# Fitting a nanobody to the helical face of ribosomal protein uL29

This site on bacterial large ribosomal subunit protein uL29 sets exposed aromatic and aliphatic side chains among lysines and arginines. A binder has to cover the greasy surface while leaving the neighbouring positive charges either solvated or paired. Every structure and outcome described here is computed, and none has been measured.

The target sequence is: MSKQEISRLRELSQQELLDERQEAKQELFNLKFQWMATRQLSNTARLRLLRQKVARINTLLRERELEGEEVNA

The starting nanobody is: QVQLVESGGGLVQAGGSLRLSCAASGRTSDIIMYGWFRQAPGKERDIVAAIDVSDGSTYYADSVKGRFTISRDNAKNTVYLQMNSLKPEDTAVYYCNALIQPPGSDELFESWGQGTQVTVSS

Here is the predicted structure of the unmutated complex.
Amino acid sequence: MSKQEISRLRELSQQELLDERQEAKQELFNLKFQWMATRQLSNTARLRLLRQKVARINTLLRERELEGEEVNA
Amino acid sequence: QVQLVESGGGLVQAGGSLRLSCAASGRTSDIIMYGWFRQAPGKERDIVAAIDVSDGSTYYADSVKGRFTISRDNAKNTVYLQMNSLKPEDTAVYYCNALIQPPGSDELFESWGQGTQVTVSS
């Protein structure tokens, strides 16, 4: 995950982070299932990148909980 | 590196129930999805159900929807298939499967159990 993508995620609101995480999780499920069902997946790098994105978002959400304030404060 | 062991198969009358278990061992933290497959005599091995390790999302084949439930133990490393309202057409060898992706890798691997026989008598 690039420094530019990490910076973009840090600027998102709480709700925007939750929305991005949900979209990433849906794509992850679809890729995992496609491979399991057919043994064919053209973009295994995308699967790894999406796992990293979800982990980054979870970290950002936890940091905000520990700080007790929105990032824009 | 990941081992899967199925249990719980057997002979059951039509309309009955069975619960299959799949115990995983080894590098189980690398597993990202579990699946149950079945292979009837003279047929190809087909997916029956799957469960995503990260959030518990599930898939079911149309032929088993409403009758079968896949679940994962909170203690982890064990996946179940609850089979209700069994039919003779459900007779097959049932296999547990794990989709594996090691940390930092683009590669995908799989592990299979040895299979457990389910026989449904009319």

Residues are numbered sequentially along each chain, without an antibody numbering scheme. Each trial mutates the nanobody and is compared with the incumbent, the best design up to that point.

## The CDR3 rim and the CDR2 face

The first trial is Ser105→Ala in CDR3, where the serine only grazes target Arg48. The mutation is predicted to be tolerated, with no gain, and the starting design stays. Alanine is just as peripheral, so the hydroxyl probably contributes little.

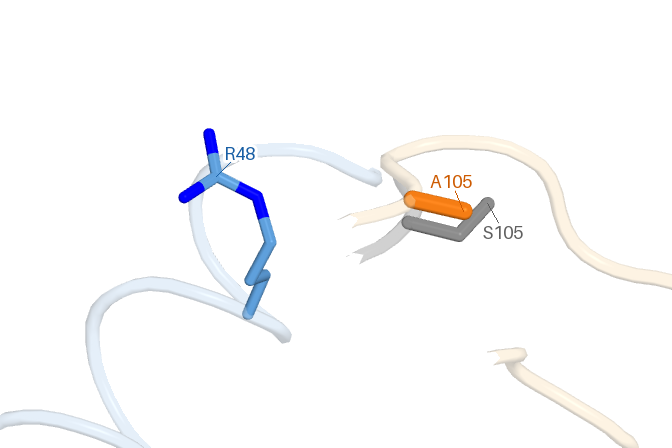
Ser105→Ala beside target Arg48, with the old side chain gray, the new one orange and target residues blue. Here and below, any dashes link polar atoms that lie close in one sampled model; only those that persist from model to model count as bonds in the text.

Next comes Tyr59→Trp in CDR2, at a ring that rests on target Phe33. This variant is predicted to bind better and becomes the incumbent. The tryptophan keeps Phe33 and reaches target Phe29, while binder Ala50 also settles against Phe33. A broader ring plausibly covers this aromatic patch more fully, although its contact with Phe29 comes and goes in later models.

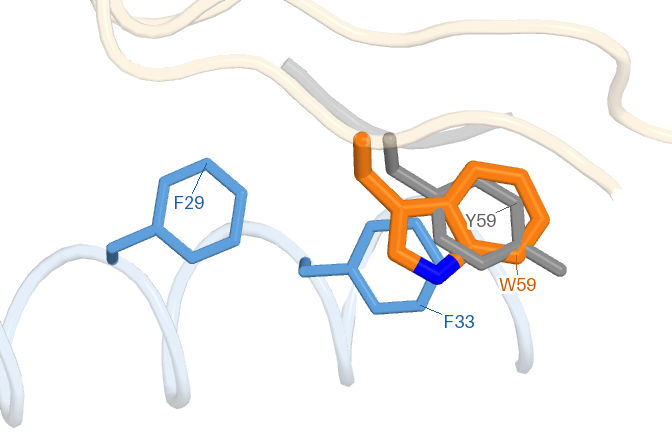
Tyr59→Trp with target Phe29 and Phe33.

Ser54→Met, also in CDR2, replaces a residue that hardly reaches target Lys32. It is expected to help, and it joins Trp59 in the incumbent. The methionine lies against target Lys25, Leu28 and Val54. Its long, flexible side chain probably buries nonpolar surface that serine is too short to cover, including the hydrocarbon part of the lysine.

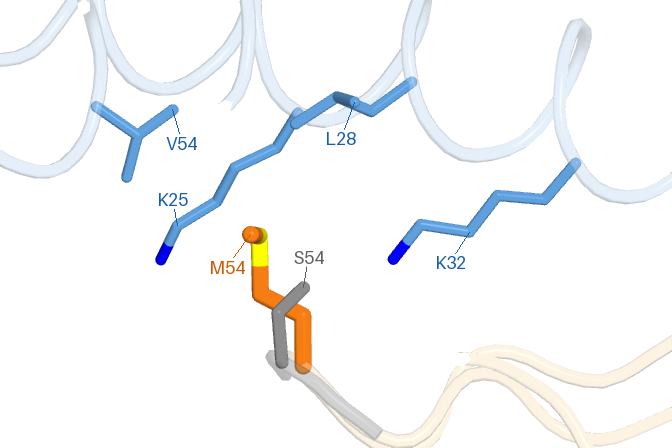
Ser54→Met with target Lys25, Leu28, Lys32 and Val54.

## Along CDR3

Binder Glu110 leans on target Trp35 and Arg39 and forms a salt bridge with the arginine. With Glu110→Ser, predicted binding is essentially unchanged, and the incumbent stands. The serine has no persistent target contact, while binder Trp59 touches target Phe29. The salt bridge seems dispensable, perhaps because an exposed ion pair gains little over separate hydration of its charges.

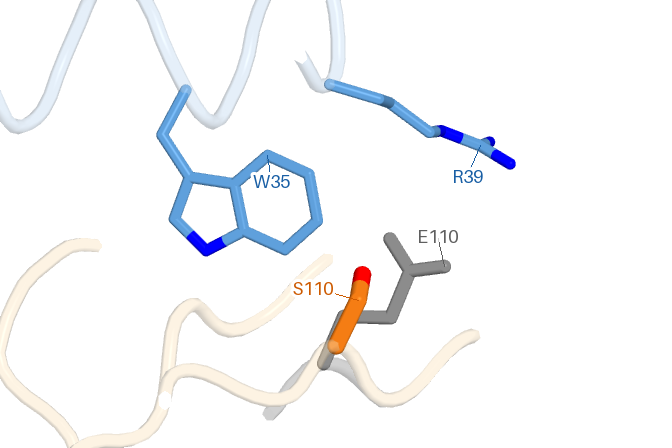
Glu110→Ser with target Trp35 and Arg39.

The following trial pairs Pro103→Arg, at a CDR3 position with no lasting hold on the target, with Glu110→Ser, again removing the salt bridge. Together they are predicted to be tolerated, but neither is kept. Arg103 finds no stable partner, and Ser110 this time touches target Trp35.

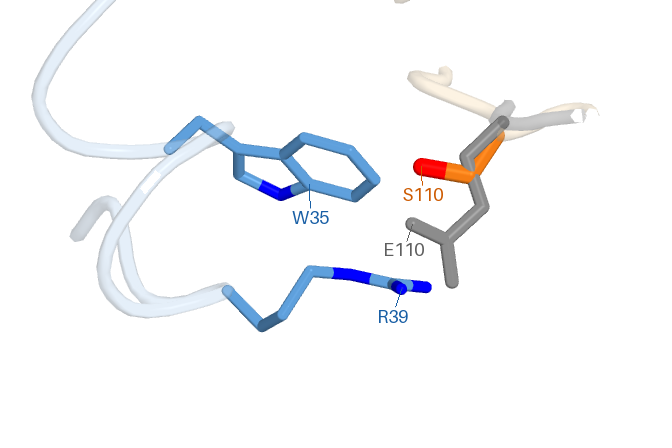
Glu110→Ser, from the double mutant, with target Trp35 and Arg39.

Pro103→Arg is then made alone, at the same unengaged proline. No real change in binding is expected, so the incumbent remains. The arginine again stays clear of the target, which suggests that this part of the loop faces solvent.

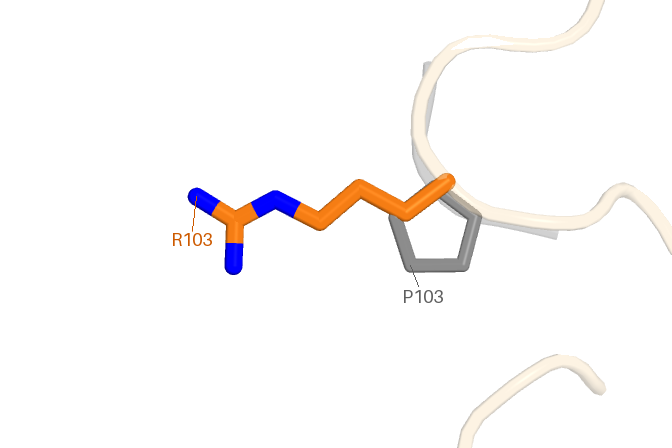
Pro103→Arg, with no target residue near enough to draw.

Leu108→Tyr alters a CDR3 side chain nestled among target Trp35, Thr44 and Leu47. The variant is predicted to bind worse and is set aside. Tyrosine keeps Thr44 and Leu47 but exchanges Trp35 for target Leu41. The likely reason is shape, with a branched leucine fitting against the tryptophan in a way that a longer, flat ring cannot.

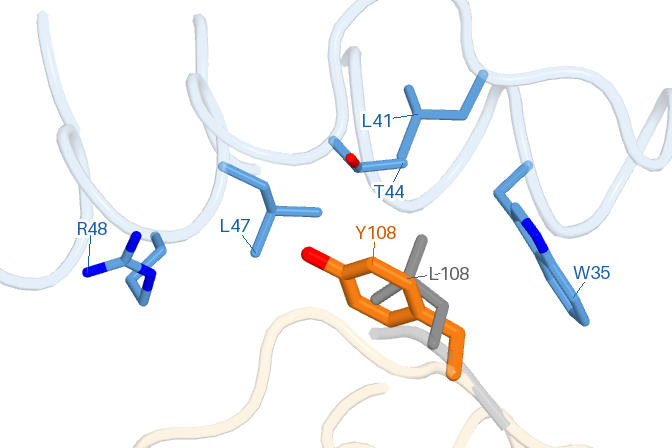
Leu108→Tyr with target Trp35, Leu41, Thr44, Leu47 and Arg48.

## The loops around the target's aromatic residues

In CDR2, Ser57→Thr adds a methyl group to a residue lying on target Phe29. The prediction is neutral, and serine stays. Threonine makes the same contact, so there appears to be room for the methyl but little benefit from it here.

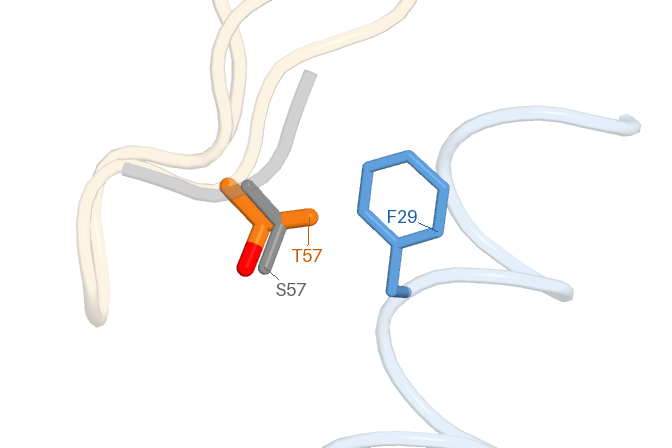
Ser57→Thr with target Phe29.

Tyr34→Pro changes a CDR1 residue that only brushes target Met36. It is predicted to be severely damaging and is dropped. The proline barely meets target Lys32, but the interface shifts around it. Binder Ile47, Ala50 and Asp52 lose their packing on target Met36, Phe33 and Phe29, respectively. Binder Met54 now meets target Arg51, binder Asp55 pairs with target Lys25, and binder Trp59 touches Phe29, evidently without compensating. Proline removes both a large ring and a backbone hydrogen-bond donor, so it may distort the structure that supports the binding face.

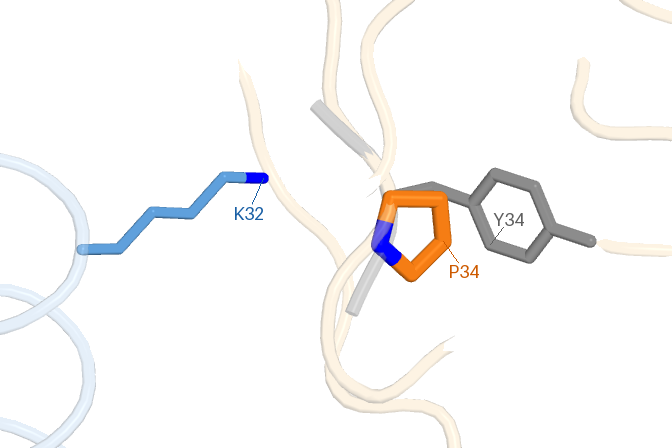
Tyr34→Pro with target Lys32, the old binder laid onto the new pose.

Two mutations follow together: Trp59→Tyr, at the ring on target Phe33, and Glu110→Asp, at the acid beside target Trp35 and Arg39. The pair is predicted to be tolerated and leaves the incumbent in place. Tyrosine still covers Phe33, and aspartate preserves both the packing and the salt bridge. Given the earlier gain from tryptophan, its edge over tyrosine may depend on the surrounding sequence, though this trial cannot separate the two mutations.

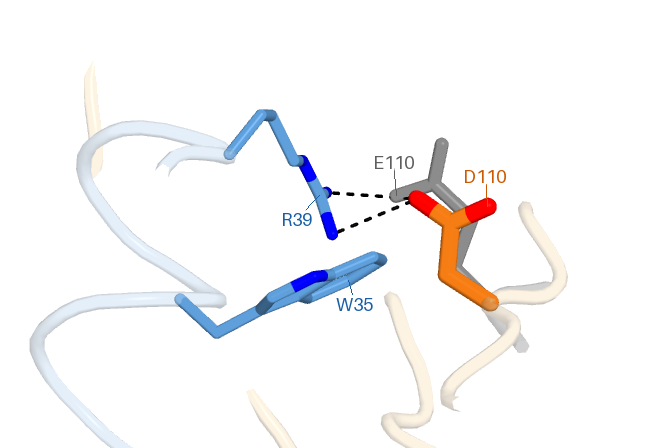
Glu110→Asp, made alongside Trp59→Tyr, with target Trp35 and Arg39.

Ser105→Arg, at the serine skimming target Arg48, is combined with Glu110→Leu, at the salt-bridge partner of target Arg39. This combination is expected to hurt and is not retained. Arg105 scarcely touches Arg48, Leu110 lies on Arg39 without the ion pair or the Trp35 contact, and binder Trp59 touches target Phe29. Adding a positive charge and removing a negative one may suit this basic surface poorly, but the similar charge shift with Arg103 and Ser110 is tolerated. Any charge effect would therefore be local, and neither mutation can be singled out.

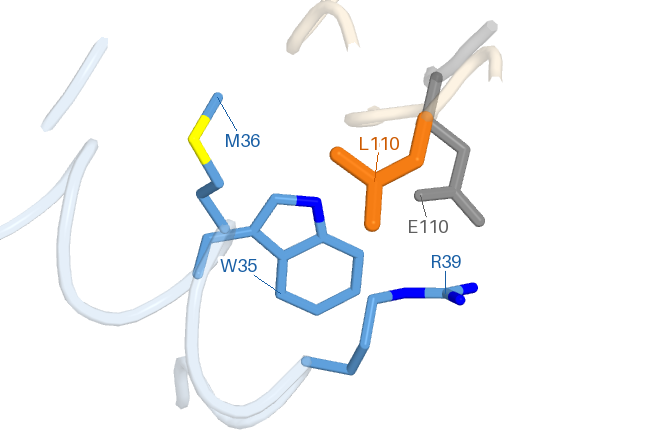
Glu110→Leu, made alongside Ser105→Arg, with target Trp35, Met36 and Arg39.

Ala98→Phe sits at the base of CDR3, where the alanine has only a glancing contact with target Met36. The variant is predicted to bind far worse, and alanine stays. Phenylalanine touches Met36 just as faintly, so the contacts do not explain the loss. The ring may instead crowd the nanobody's own structure.

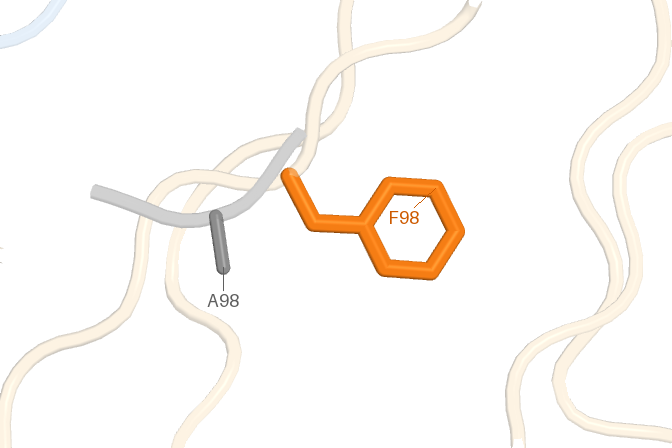
Ala98→Phe, with no target residue close enough to be shown.

## Around target Lys32

Binder Asp52, in CDR2, rests on target Phe29 and forms a salt bridge with target Lys32. Asp52→Asn is expected to hurt badly, and the incumbent is unchanged. The variant yields no reliable bound arrangement, so its contacts cannot be read. Because asparagine is nearly the same size but neutral, the charge is probably what counts. With binder Ile32 and Met33 also against Lys32 in the starting design, that lysine may be sheltered enough to need a counterion.

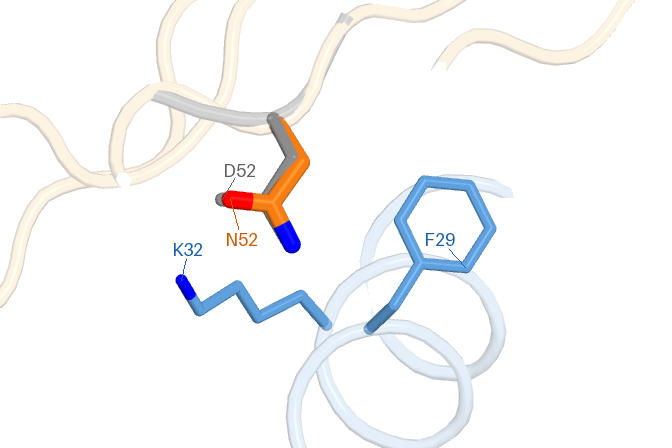
Asp52→Asn with target Phe29 and Lys32, the variant laid onto the earlier design's pose.

Ser57→Thr returns at the contact with target Phe29, now with Leu99→Ala in CDR3, where the leucine lies against target Lys32 and Trp35. The double mutation is predicted to be advantageous, and both changes enter the incumbent. Thr57 stays on Phe29, while Ala99 keeps Trp35 and lets go of Lys32. A smaller side chain may relieve crowding near the lysine. Thr57 alone is neutral, but Ala99 is never tested alone, so the gain could require both.

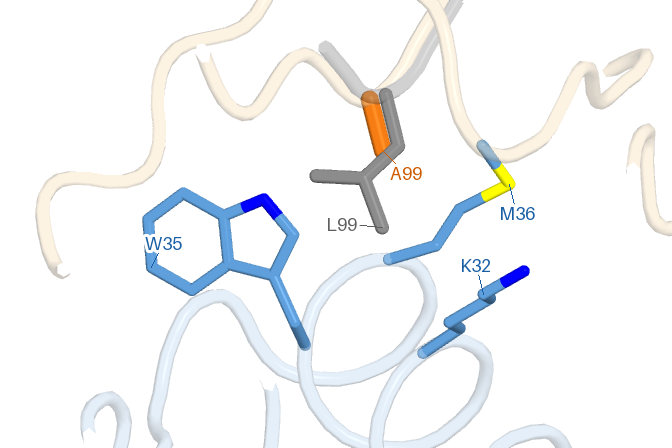
Leu99→Ala, made alongside Ser57→Thr, with target Lys32, Trp35 and Met36.

## The phenylalanine patch and the Arg39 edge

Trp59→Leu puts an aliphatic side chain in place of the ring on target Phe33. Binding is predicted to be worse, so tryptophan remains. Leucine touches both Phe29 and Phe33 of the target, which shows that reaching them is not sufficient. A broad aromatic face probably matches them better.

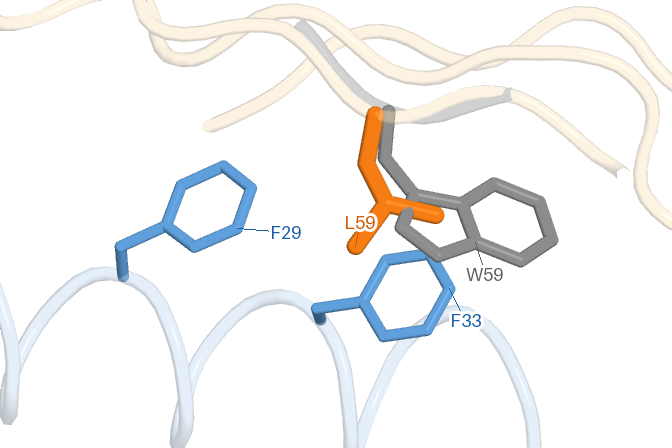
Trp59→Leu with target Phe29 and Phe33.

Next door, Thr58→Tyr enlarges a CDR2 residue at the fringe of target Phe29. It is predicted to be tolerated without benefit and is not adopted. The tyrosine is equally marginal, presumably because it points away from the patch.

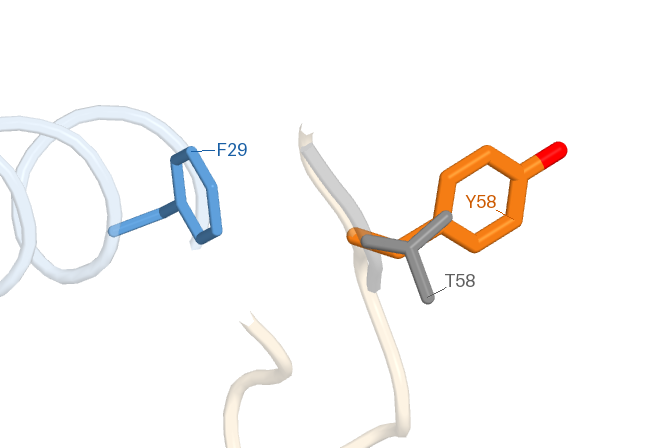
Thr58→Tyr with target Phe29.

Glu110→Asp is now made alone, in an incumbent whose glutamate lies on target Arg39 and pairs with its charge. It is expected neither to help nor to hurt, and glutamate stays. Aspartate holds the salt bridge and also touches target Trp35, so the length of the acid seems unimportant.

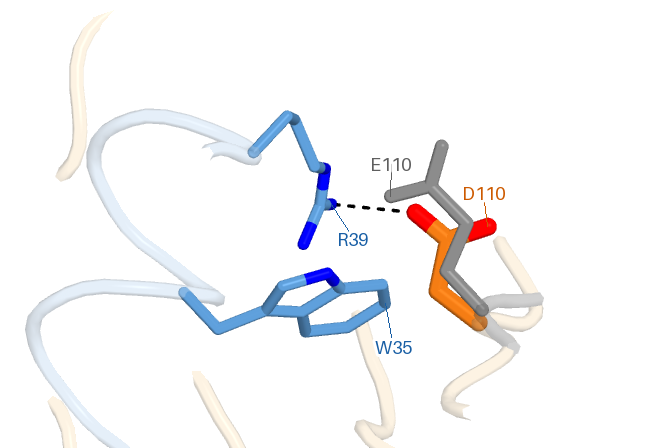
Glu110→Asp with target Trp35 and Arg39.

Trp59→Asp substitutes a small acid for the ring covering target Phe33. The mutation is predicted to be very damaging and is discarded. Aspartate contacts target Phe29 and Phe33, while binder Ile32 loses its packing on target Leu47 and binder Asp52 loses its packing on target Lys32. Besides giving up aromatic surface, the variant probably pays to strip water from a carboxylate that the phenylalanines cannot neutralize.

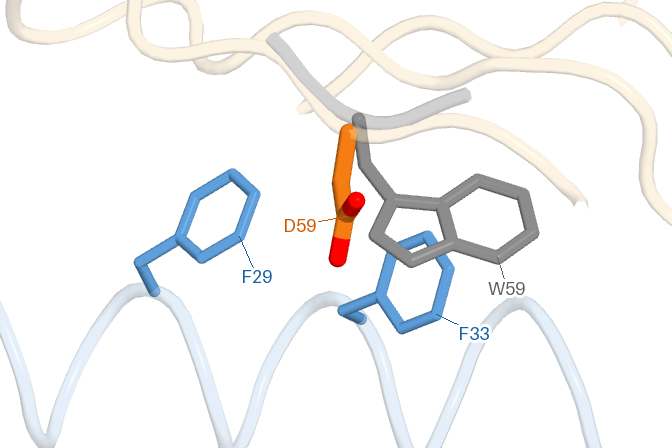
Trp59→Asp with target Phe29 and Phe33.

Glu110→Gln removes the charge from the residue paired with target Arg39. It is predicted to be tolerated, with no improvement on the incumbent. Glutamine lies against target Trp35 and Arg39 and hydrogen-bonds to both Arg39 and the backbone of target Met36. As with serine, the ion pair appears optional.

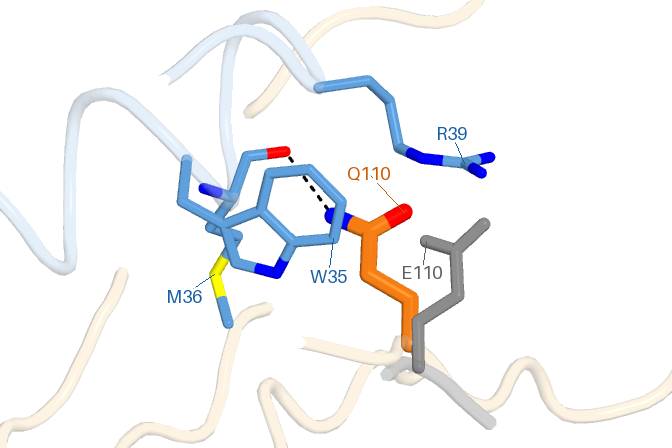
Glu110→Gln with target Trp35, Met36 and Arg39.

## The assembled interface

The best design overall carries Ser54→Met, Ser57→Thr, Tyr59→Trp and Leu99→Ala. It is predicted to bind far better than the starting nanobody, with a confidently modelled interface.

Its sequence is: QVQLVESGGGLVQAGGSLRLSCAASGRTSDIIMYGWFRQAPGKERDIVAAIDVMDGTTWYADSVKGRFTISRDNAKNTVYLQMNSLKPEDTAVYYCNAAIQPPGSDELFESWGQGTQVTVSS

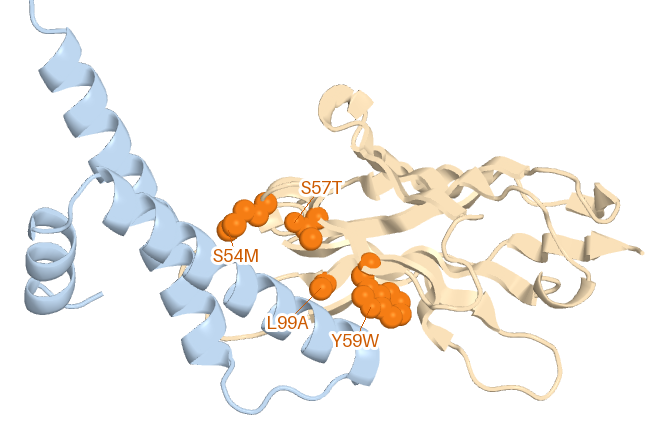
The final complex, with the target pale blue, the binder pale orange and the side chains that differ from the start as orange spheres.

The predictions favor a binder with an acid at position 52 to meet target Lys32, and an aromatic ring at 59, preferably tryptophan, over target Phe33. They also favor methionine at 54, reaching target Leu28 and Val54, and leucine at 108 between target Trp35 and Leu47. Alanine at 99 is favored in company with threonine at 57.

Other contacts persist in the final model but are untested by mutation. Binder Ile32, Met33, Phe37 and Ile47 supply nonpolar packing along the target's helical face, while binder Gln101 hydrogen-bonds to target Arg51 and binder Asp106 pairs with target Arg48.

There is latitude at binder positions 58 and 103, and 110 accepts acidic or neutral polar side chains. The predictions argue against neutralizing Asp52, putting leucine or especially an acid at 59, placing tyrosine at 108, or combining Arg105 with Leu110. They also favor leaving binder Tyr34 and Ala98 alone, since proline at the first and a bulky ring at the second are expected to be very costly even though both positions hardly touch the target.